Designing a nanobody against a bacterial UPF0033 domain-containing protein

Target, a bacterial UPF0033 domain-containing protein: MNGQSEAQGPPNECFDSSCPREAGEHEDRYPDAEWDAGDMGCGELVMHLRLRLKPMRPGQLFKLIARDPGAREDLPAWCRLTGHRLVYADHPVYIFARREE

Starting nanobody, numbered sequentially along the chain: QLQLVESGGGLVQAGGSMRLSCAASGTIIRFFMGWHRQAPGKQRELVARILVDVARYDDSVKGRFTISRDNTKNTVYLQMNSLKVEDTAVYYCAAADPRRGGVYLDSYEYWGQGTQVTVSS

Folding the sequences together gives this model.
Amino acid sequence: MNGQSEAQGPPNECFDSSCPREAGEHEDRYPDAEWDAGDMGCGELVMHLRLRLKPMRPGQLFKLIARDPGAREDLPAWCRLTGHRLVYADHPVYIFARREE
Amino acid sequence: QLQLVESGGGLVQAGGSMRLSCAASGTIIRFFMGWHRQAPGKQRELVARILVDVARYDDSVKGRFTISRDNTKNTVYLQMNSLKVEDTAVYYCAAADPRRGGVYLDSYEYWGQGTQVTVSS
């Protein structure tokens, strides 16, 4: 016995040809990428961060959640070393702009 | 609690220019600010966004539109040049707090009521 459809059909998804952004809604995301690193220590964290930023295009924004208390000092220092720009810093939230190559 | 009010829309000929303003009821200095638009029968789309001084644009408007902000006036602008009929839409100002939205990347929580832009040929 089917249950009643209590709503007018599900909302149309935007994956048909009439949708201007088919599977690309996540590609229009703000920021361009993000990662929740949890409590990862800063040594391991910056290694992963470098790898995640490397394929990004210059000027793209990367949002990081980093709960290691050392991140407050280490991430700004890492940006000065690597040239990535720290656009936003309010622990545990950090946003980077991918450096120019 | 942040309130956003758009202004500056109206009717303009194709090829013309128009500047939209978004007045905020409070400081916007640390917010992601964005302009979105929704044309009749279409889904809402991001047009431009800015965090601090880093701006990004949808490909359809690159080189024609410029987002900017004046933090002393708590106002965001969208300068639209070389307007086309397909730019006709309701334009919305939106704001996102970078501290929120940890699960979803698209976290605009505050929206204006919109301003109509109509581009005639």

All structures and binding outcomes here are computed, and only experiments could confirm them.

1. The first candidate carries Arg49→Phe, Asp53→Gly and Leu105→Ile. In the binder's CDR2, Arg49 lies against target Tyr30 and forms a salt bridge with target Asp32, while Asp53 pairs with target Arg85. Leu105, in CDR3, has no stable contact. Predicted recognition of the target is poorer, so the starting design remains the incumbent, the best so far. No reliable pose emerges, but removing the charged partners of both bridges is a plausible cost.

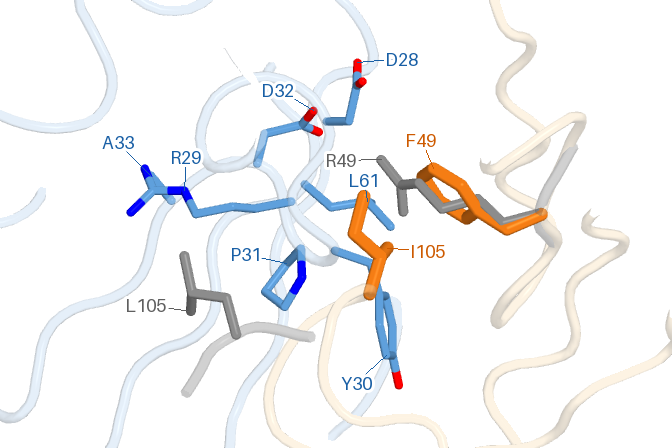
Arg49→Phe and Leu105→Ile overlaid on the earlier pose near target Tyr30 and Asp32, with old side chains gray, new ones orange and target residues blue. Throughout, dashed lines are the polar contacts of just the one model drawn; a bond that most other predictions lack is treated as absent in the text.

2. Arg49→Lys changes the partner of target Tyr30 and Asp32, and Gly102→Glu replaces a CDR3 residue that grazes target Glu34. Benchmarked against the incumbent, this candidate ranks lower for predicted binding. Its placement is uncertain. Lysine keeps the charge but may not substitute for arginine's flat guanidinium group, and the new glutamate could repel target Glu34.

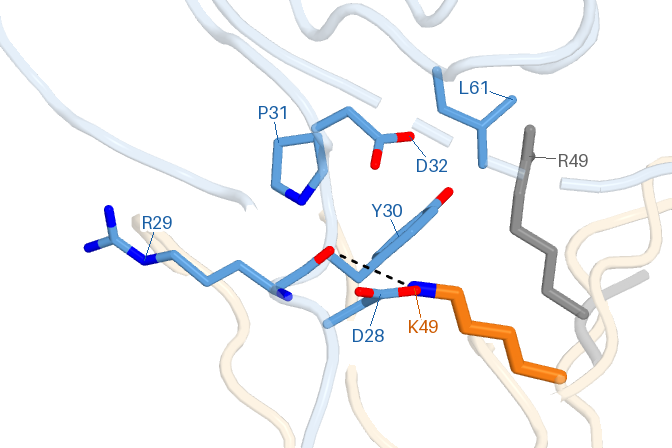
Arg49→Lys near target Tyr30, Asp32 and Leu61.

3. Next come Val52→Tyr, Ala96→Ile and Leu105→Asn. Binder Val52 (CDR2) rests on target Val87 and binder Ala96 (CDR3) on target Tyr30, while Leu105 has no regular partner. Following these mutations, the target is expected to be bound worse than by the incumbent. Added bulk might disturb the fit, but no dependable structure is available to show it.

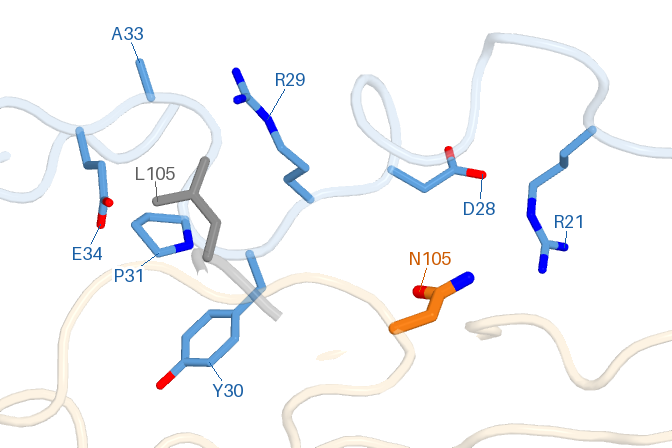
Leu105→Asn overlaid on the earlier pose near target Arg29, Tyr30 and Pro31.

4. Arg99→Leu, Gly102→Ser and Tyr108→Phe all fall in CDR3. Arg99 forms a salt bridge with target Asp90 and hydrogen-bonds to the target backbone at Asp90 and His91. Gly102 brushes target Glu34, and Tyr108 leans on target Tyr30. Our read of the prediction: probably a loss in affinity. The pose is unresolved, so contacts cannot tell us which mutation matters.

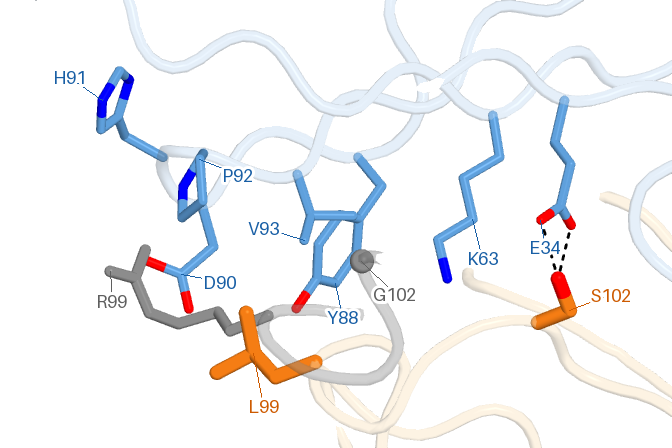
Arg99→Leu and Gly102→Ser with target Glu34, Asp90 and His91.

5. Arg99→Asn replaces the same partner of target Asp90, and Asp106→Leu alters a CDR3 residue without lasting contacts. Introducing them keeps predicted affinity about level, and the incumbent stays. In a shifted pose, Asn99 hydrogen-bonds to target Tyr88 and Asp90, and Leu106 meets target Asp28 and Tyr30, but binder Leu51 leaves target Leu61 and Val87. Gains and losses appear to cancel.

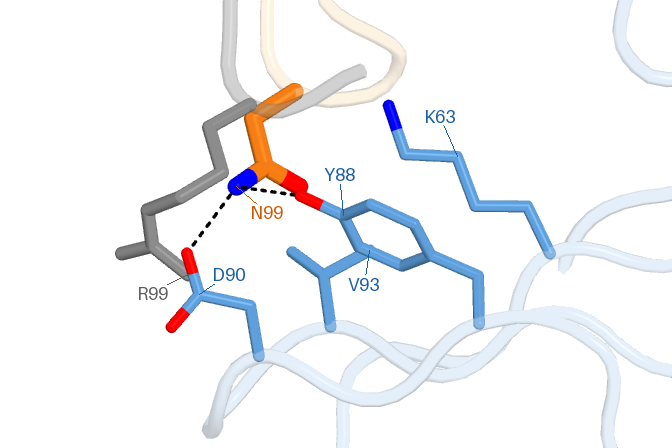
Arg99→Asn near target Tyr88 and Asp90, with the old binder overlaid on the new pose.

6. This candidate combines Leu105→Gly, Tyr108→Pro and Glu109→Asp in CDR3. Of the old residues, only Tyr108 has a steady partner, target Tyr30. Predicted recognition is intact, without enough change to displace the incumbent. The binder moves: Pro108 and Asp109 make no lasting contact, Gly105 grazes target Tyr30, and binder Arg56 settles against that ring, perhaps compensating for the missing tyrosine.

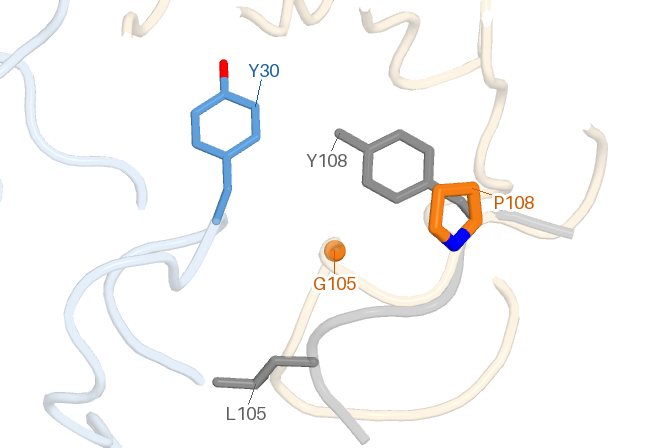
Leu105→Gly and Tyr108→Pro beside target Tyr30, with the old binder overlaid on the new pose.

7. Arg99→Ser, Val103→Ala and Leu105→Gly shorten CDR3 side chains. Arg99 pairs with target Asp90, Val103 skims target Glu34, and Leu105 lacks a partner. The candidate ranks about equally with the incumbent for predicted binding and is not adopted. The pose shifts, with Ser99 only brushing target Lys63, Tyr88 and Val93. The salt bridge from position 99 therefore seems dispensable here.

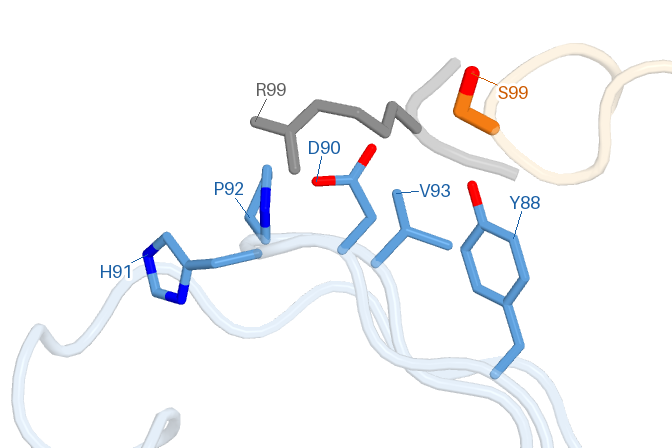
Arg99→Ser near target Tyr88, Asp90 and Val93.

8. Consider Arg56→Tyr with Pro98→Tyr. Arg56 (CDR2) forms a salt bridge with target Asp32. Pro98 (CDR3) sits against target Tyr88, its backbone hydrogen-bonded to target Lys63. Following these mutations, the target is expected to be bound far worse than by the incumbent. No trustworthy pose results; the lost charge and the replacement of a compact, rigid proline are both possible causes.

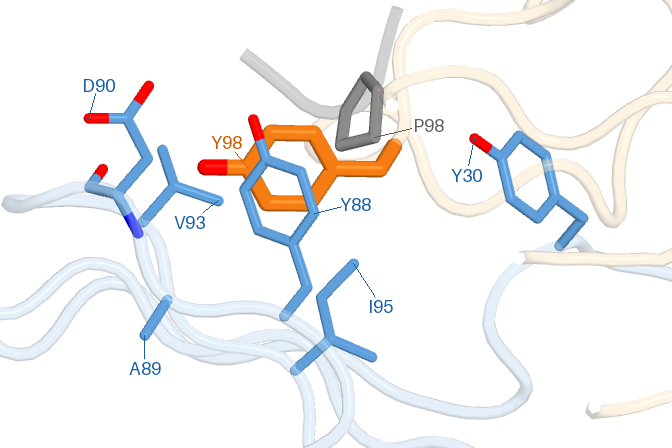
Pro98→Tyr overlaid on the earlier pose near target Tyr88, Val93 and Ile95.

9. Arg30→Leu in CDR1 and Pro98→Trp change binder residues that both touch target Tyr88. Our read: probably a large loss in predicted affinity. This binder cannot be placed reliably either. It shares a large aromatic at position 98 with the previous candidate, suggesting a need for proline's shape, although neither isolates that mutation.

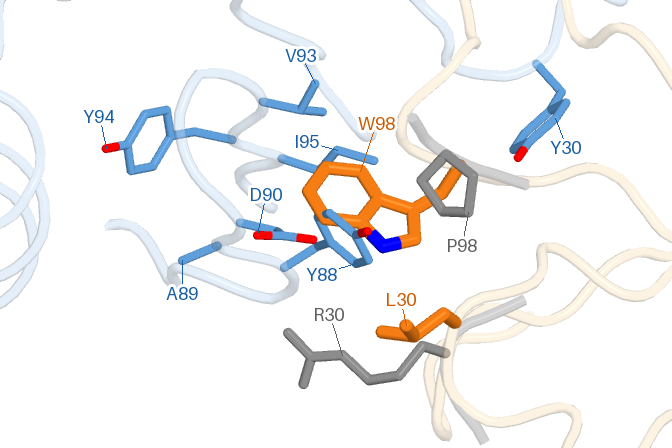
Pro98→Trp and Arg30→Leu overlaid on the earlier pose near target Tyr88 and Asp90.

10. Ala96→Leu and Tyr108→Pro both replace residues lying against target Tyr30. Introducing them greatly raises predicted affinity, and this candidate becomes the incumbent. Both new side chains contact that tyrosine in a shifted pose. Binder framework His36 now hydrogen-bonds to it, while binder Arg49 bonds to its backbone and reaches target Leu61. Enlarging one neighbour and shrinking another plausibly seats the ring more snugly. Pro108 came with no gain in candidate 6, so Leu96 or the combination may be what matters.

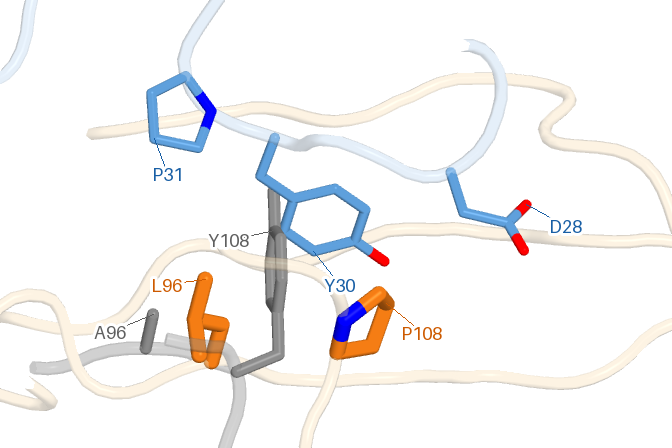
Tyr108→Pro and Ala96→Leu with target Asp28, Tyr30 and Pro31.

11. The new incumbent receives Arg99→Phe, Asp106→Gly and Ser107→Thr. Arg99 still pairs with target Asp90, and Ser107 grazes target Asp28. Asp106 now engages the target, bonding backbone to backbone with Tyr30, touching Pro31, pairing with Lys63 and lying near the like-charged Glu34. Predicted recognition is better, and all three mutations are carried forward. Phe99 covers target Asp90, Pro92 and Val93, Gly106 keeps the backbone bond, and Thr107 meets target Asp28 and Arg29. Added packing and relief of repulsion may outweigh the lost salt bridges.

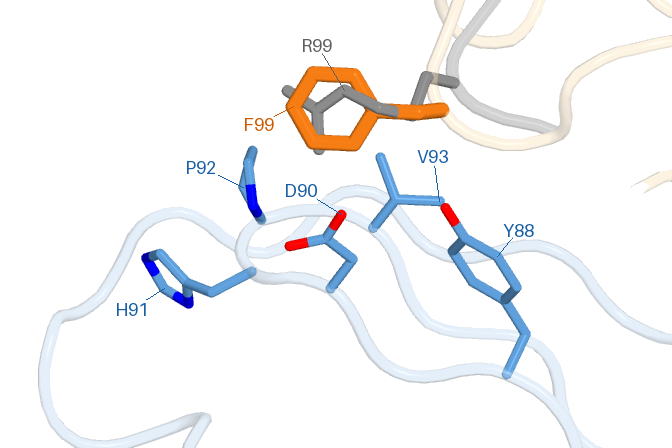
Arg99→Phe near target Asp90, Pro92 and Val93.

12. Pro98→Phe changes the residue against target Tyr88 and Ile95, and Phe99→Leu the one over target Asp90, Pro92 and Val93. Benchmarked against the incumbent, this candidate ranks far lower for predicted binding. Phe98 retains proline's contacts, but Leu99 reaches only target Val93, and the shifted binder's Arg30 leaves target Tyr88. Reduced coverage and altered loop geometry could both contribute.

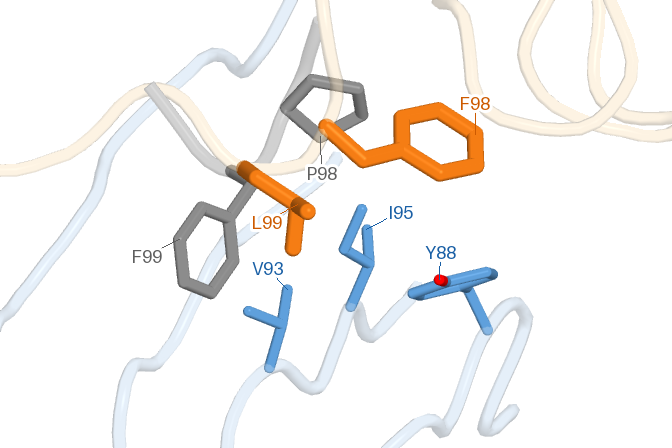
Pro98→Phe and Phe99→Leu near target Tyr88, Val93 and Ile95, with the old binder overlaid on the new pose.

13. Gly34→Trp enlarges a CDR1 residue just touching target Tyr30, and Asp53→Leu replaces the partner of target Arg85. Following these mutations, modelled binding is far worse than the incumbent's. With no reliable structure, we can only infer that tryptophan crowds the tyrosine, that the salt bridge is missed, or both.

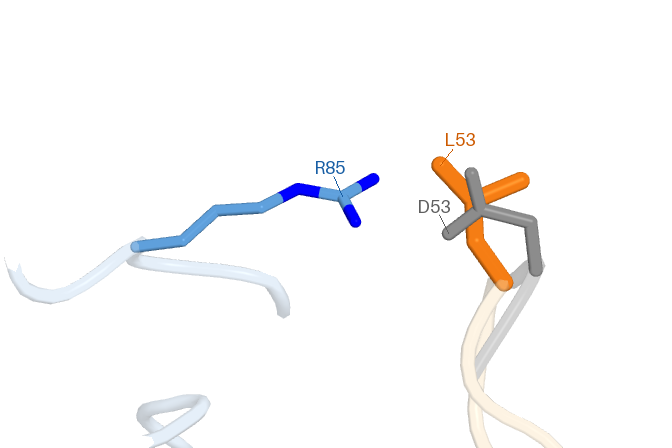
Asp53→Leu overlaid on the earlier pose beside target Arg85.

14. Now take Arg49→Ser and Tyr104→Pro. Arg49 engages target Tyr30, Asp32 and Leu61, while the backbone of Tyr104 (CDR3) hydrogen-bonds to target Arg29. Our read of the prediction: probably a loss in affinity. Ser49 keeps only the packing against target Tyr30, Pro104 has no stable partner, and binder Val103 leaves target Asp36. Serine cannot supply the salt bridge, and proline may distort the loop.

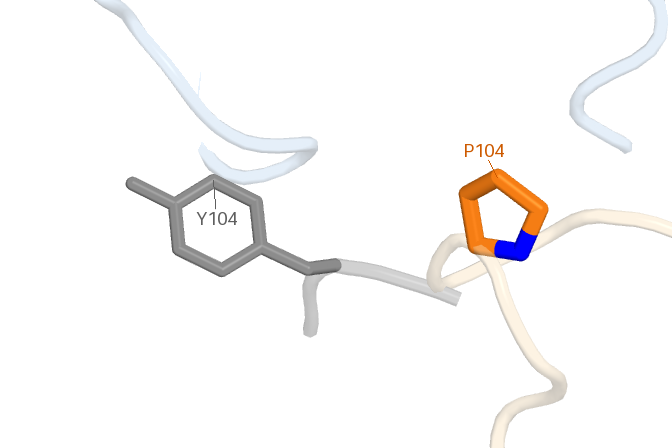
Tyr104→Pro, with the old binder overlaid on the new pose and no target residue close enough to draw.

15. Arg30→Trp, Leu51→Phe and Phe99→Tyr span all three CDRs. Binder Arg30 touches target Tyr88 and pairs with target Asp90, Leu51 contacts target Leu61 and Ile95, and Phe99 covers target Asp90, Pro92 and Val93. Introducing these mutations lowers predicted affinity. Phe51 adds target Val87 and Tyr88, and Tyr99 keeps the old contacts. However, Trp30 makes no salt bridge, and binder Tyr104 loses its bond to target Arg29. The extra packing apparently does not repay these polar losses.

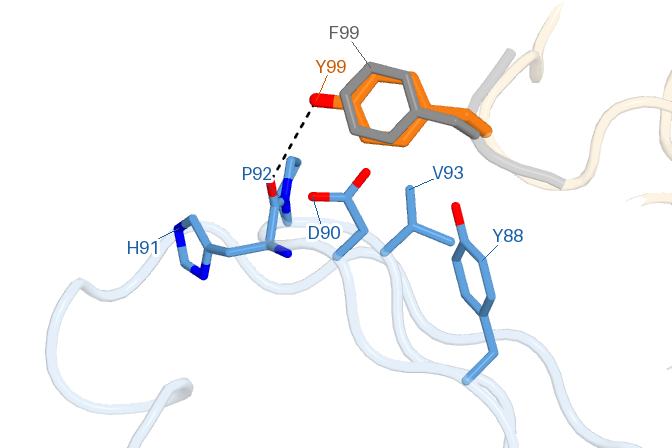
Phe99→Tyr near target Asp90, Pro92 and Val93.

16. This candidate carries Arg49→Lys, Arg56→Glu and Tyr104→Phe. Both arginines pair with target Asp32, Arg56 also bonds to the target backbone at Glu27 and Arg29, and Tyr104 bonds to target Arg29. Predicted recognition is far poorer. In a shifted pose, Lys49 keeps its bridge, Phe104 trades its bond for contact with target Phe15, and Glu56 sits near target Asp32. Turning that attraction into repulsion is a likely contributor.

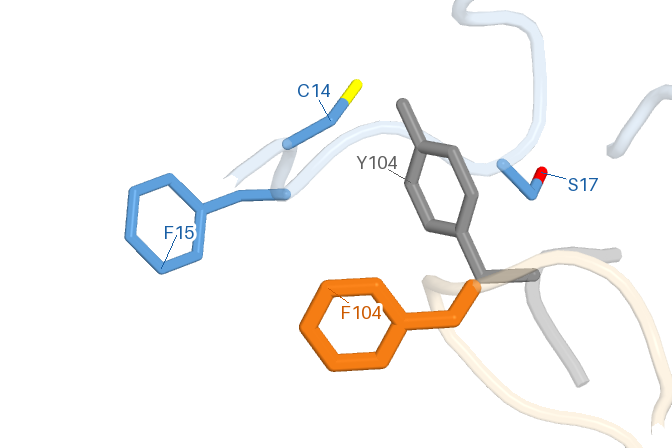
Tyr104→Phe near target Cys14, Phe15 and Ser17, with the old binder overlaid on the new pose.

17. Phe32→Val in CDR1 accompanies Val52→Lys and Pro108→Lys. Binder Phe32 spans target Tyr30, Pro31, Leu61 and Ile95, Val52 skims target Arg85 and Val87, and Pro108 flanks target Tyr30. Against the incumbent, the candidate ranks far lower for predicted binding. The pose moves: Val32 retains only target Tyr30, Lys108 disengages, and Lys52 touches target Val87 and Tyr88 but approaches the target's positive Arg85. A thinner hydrophobic core and charge repulsion may both hurt.

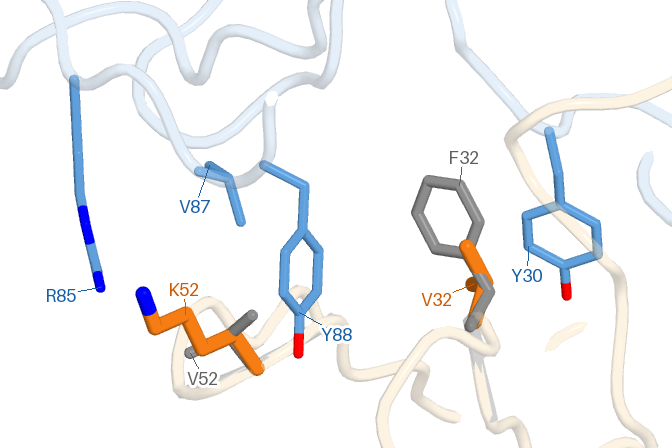
Phe32→Val and Val52→Lys near target Tyr30, Arg85 and Val87, with the old binder overlaid on the new pose.

18. Here the mutations are Gly34→Val, Arg56→Thr and Phe99→Met. Gly34 grazes target Tyr30, Arg56 holds target Glu27, Arg29 and Asp32, and Phe99 covers target Asp90, Pro92 and Val93. Following these mutations, the target is expected to be bound far worse than by the incumbent. The binder shifts, Val34 presses on target Tyr30, Thr56 has no stable contact, and Met99 exchanges target Pro92 for Tyr88. Losing arginine's polar network plausibly matters, though the other mutations may share responsibility.

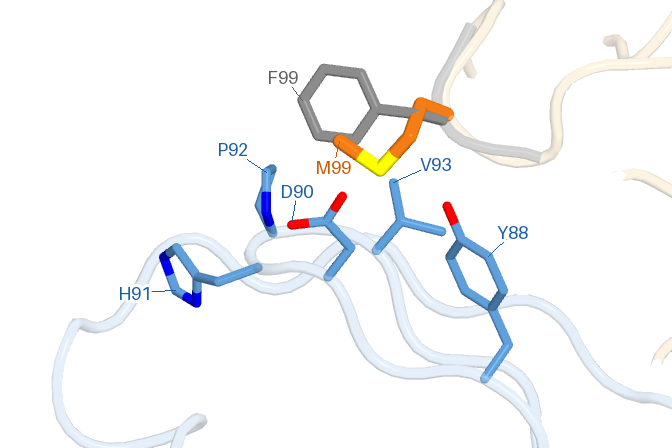
Phe99→Met near target Tyr88, Asp90 and Pro92, with the old binder overlaid on the new pose.

The best design overall is candidate 11, which carries Ala96→Leu, Arg99→Phe, Asp106→Gly, Ser107→Thr and Tyr108→Pro. It is predicted to bind far better than the starting nanobody, with a confidently modelled interface.

Final sequence: QLQLVESGGGLVQAGGSMRLSCAASGTIIRFFMGWHRQAPGKQRELVARILVDVARYDDSVKGRFTISRDNTKNTVYLQMNSLKVEDTAVYYCAALDPFRGGVYLGTPEYWGQGTQVTVSS

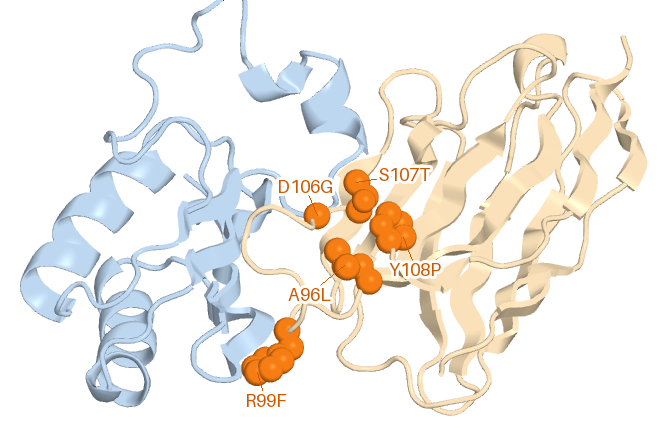
The final complex, with the target pale blue, the binder pale orange and side chains that differ from the start as orange spheres.

The predictions favor a binder that encloses target Tyr30, using nonpolar Phe32, Leu46, Leu96 and Pro108 with a hydrogen bond from His36. Binder Phe32 and Leu51 extend this surface over target Leu61 and Ile95. In CDR3, they favor compact Pro98 against target Tyr88, aromatic Phe99 over target Pro92 and Val93, and a backbone able to bond to target Arg29, Tyr30 and Lys63. Around this core they favor complementary charges: binder Arg49 and Arg56 for target Asp32, binder Asp53 for target Arg85, and binder Arg30 for target Asp90.

Because mutations come in groups, preferences at individual positions remain inferences. With that caution, the predictions argue against large aromatics at binder position 98, added bulk at Gly34, a smaller side chain at Phe32, removal of the CDR2 salt bridges, and like charges beside target Asp32 or Arg85.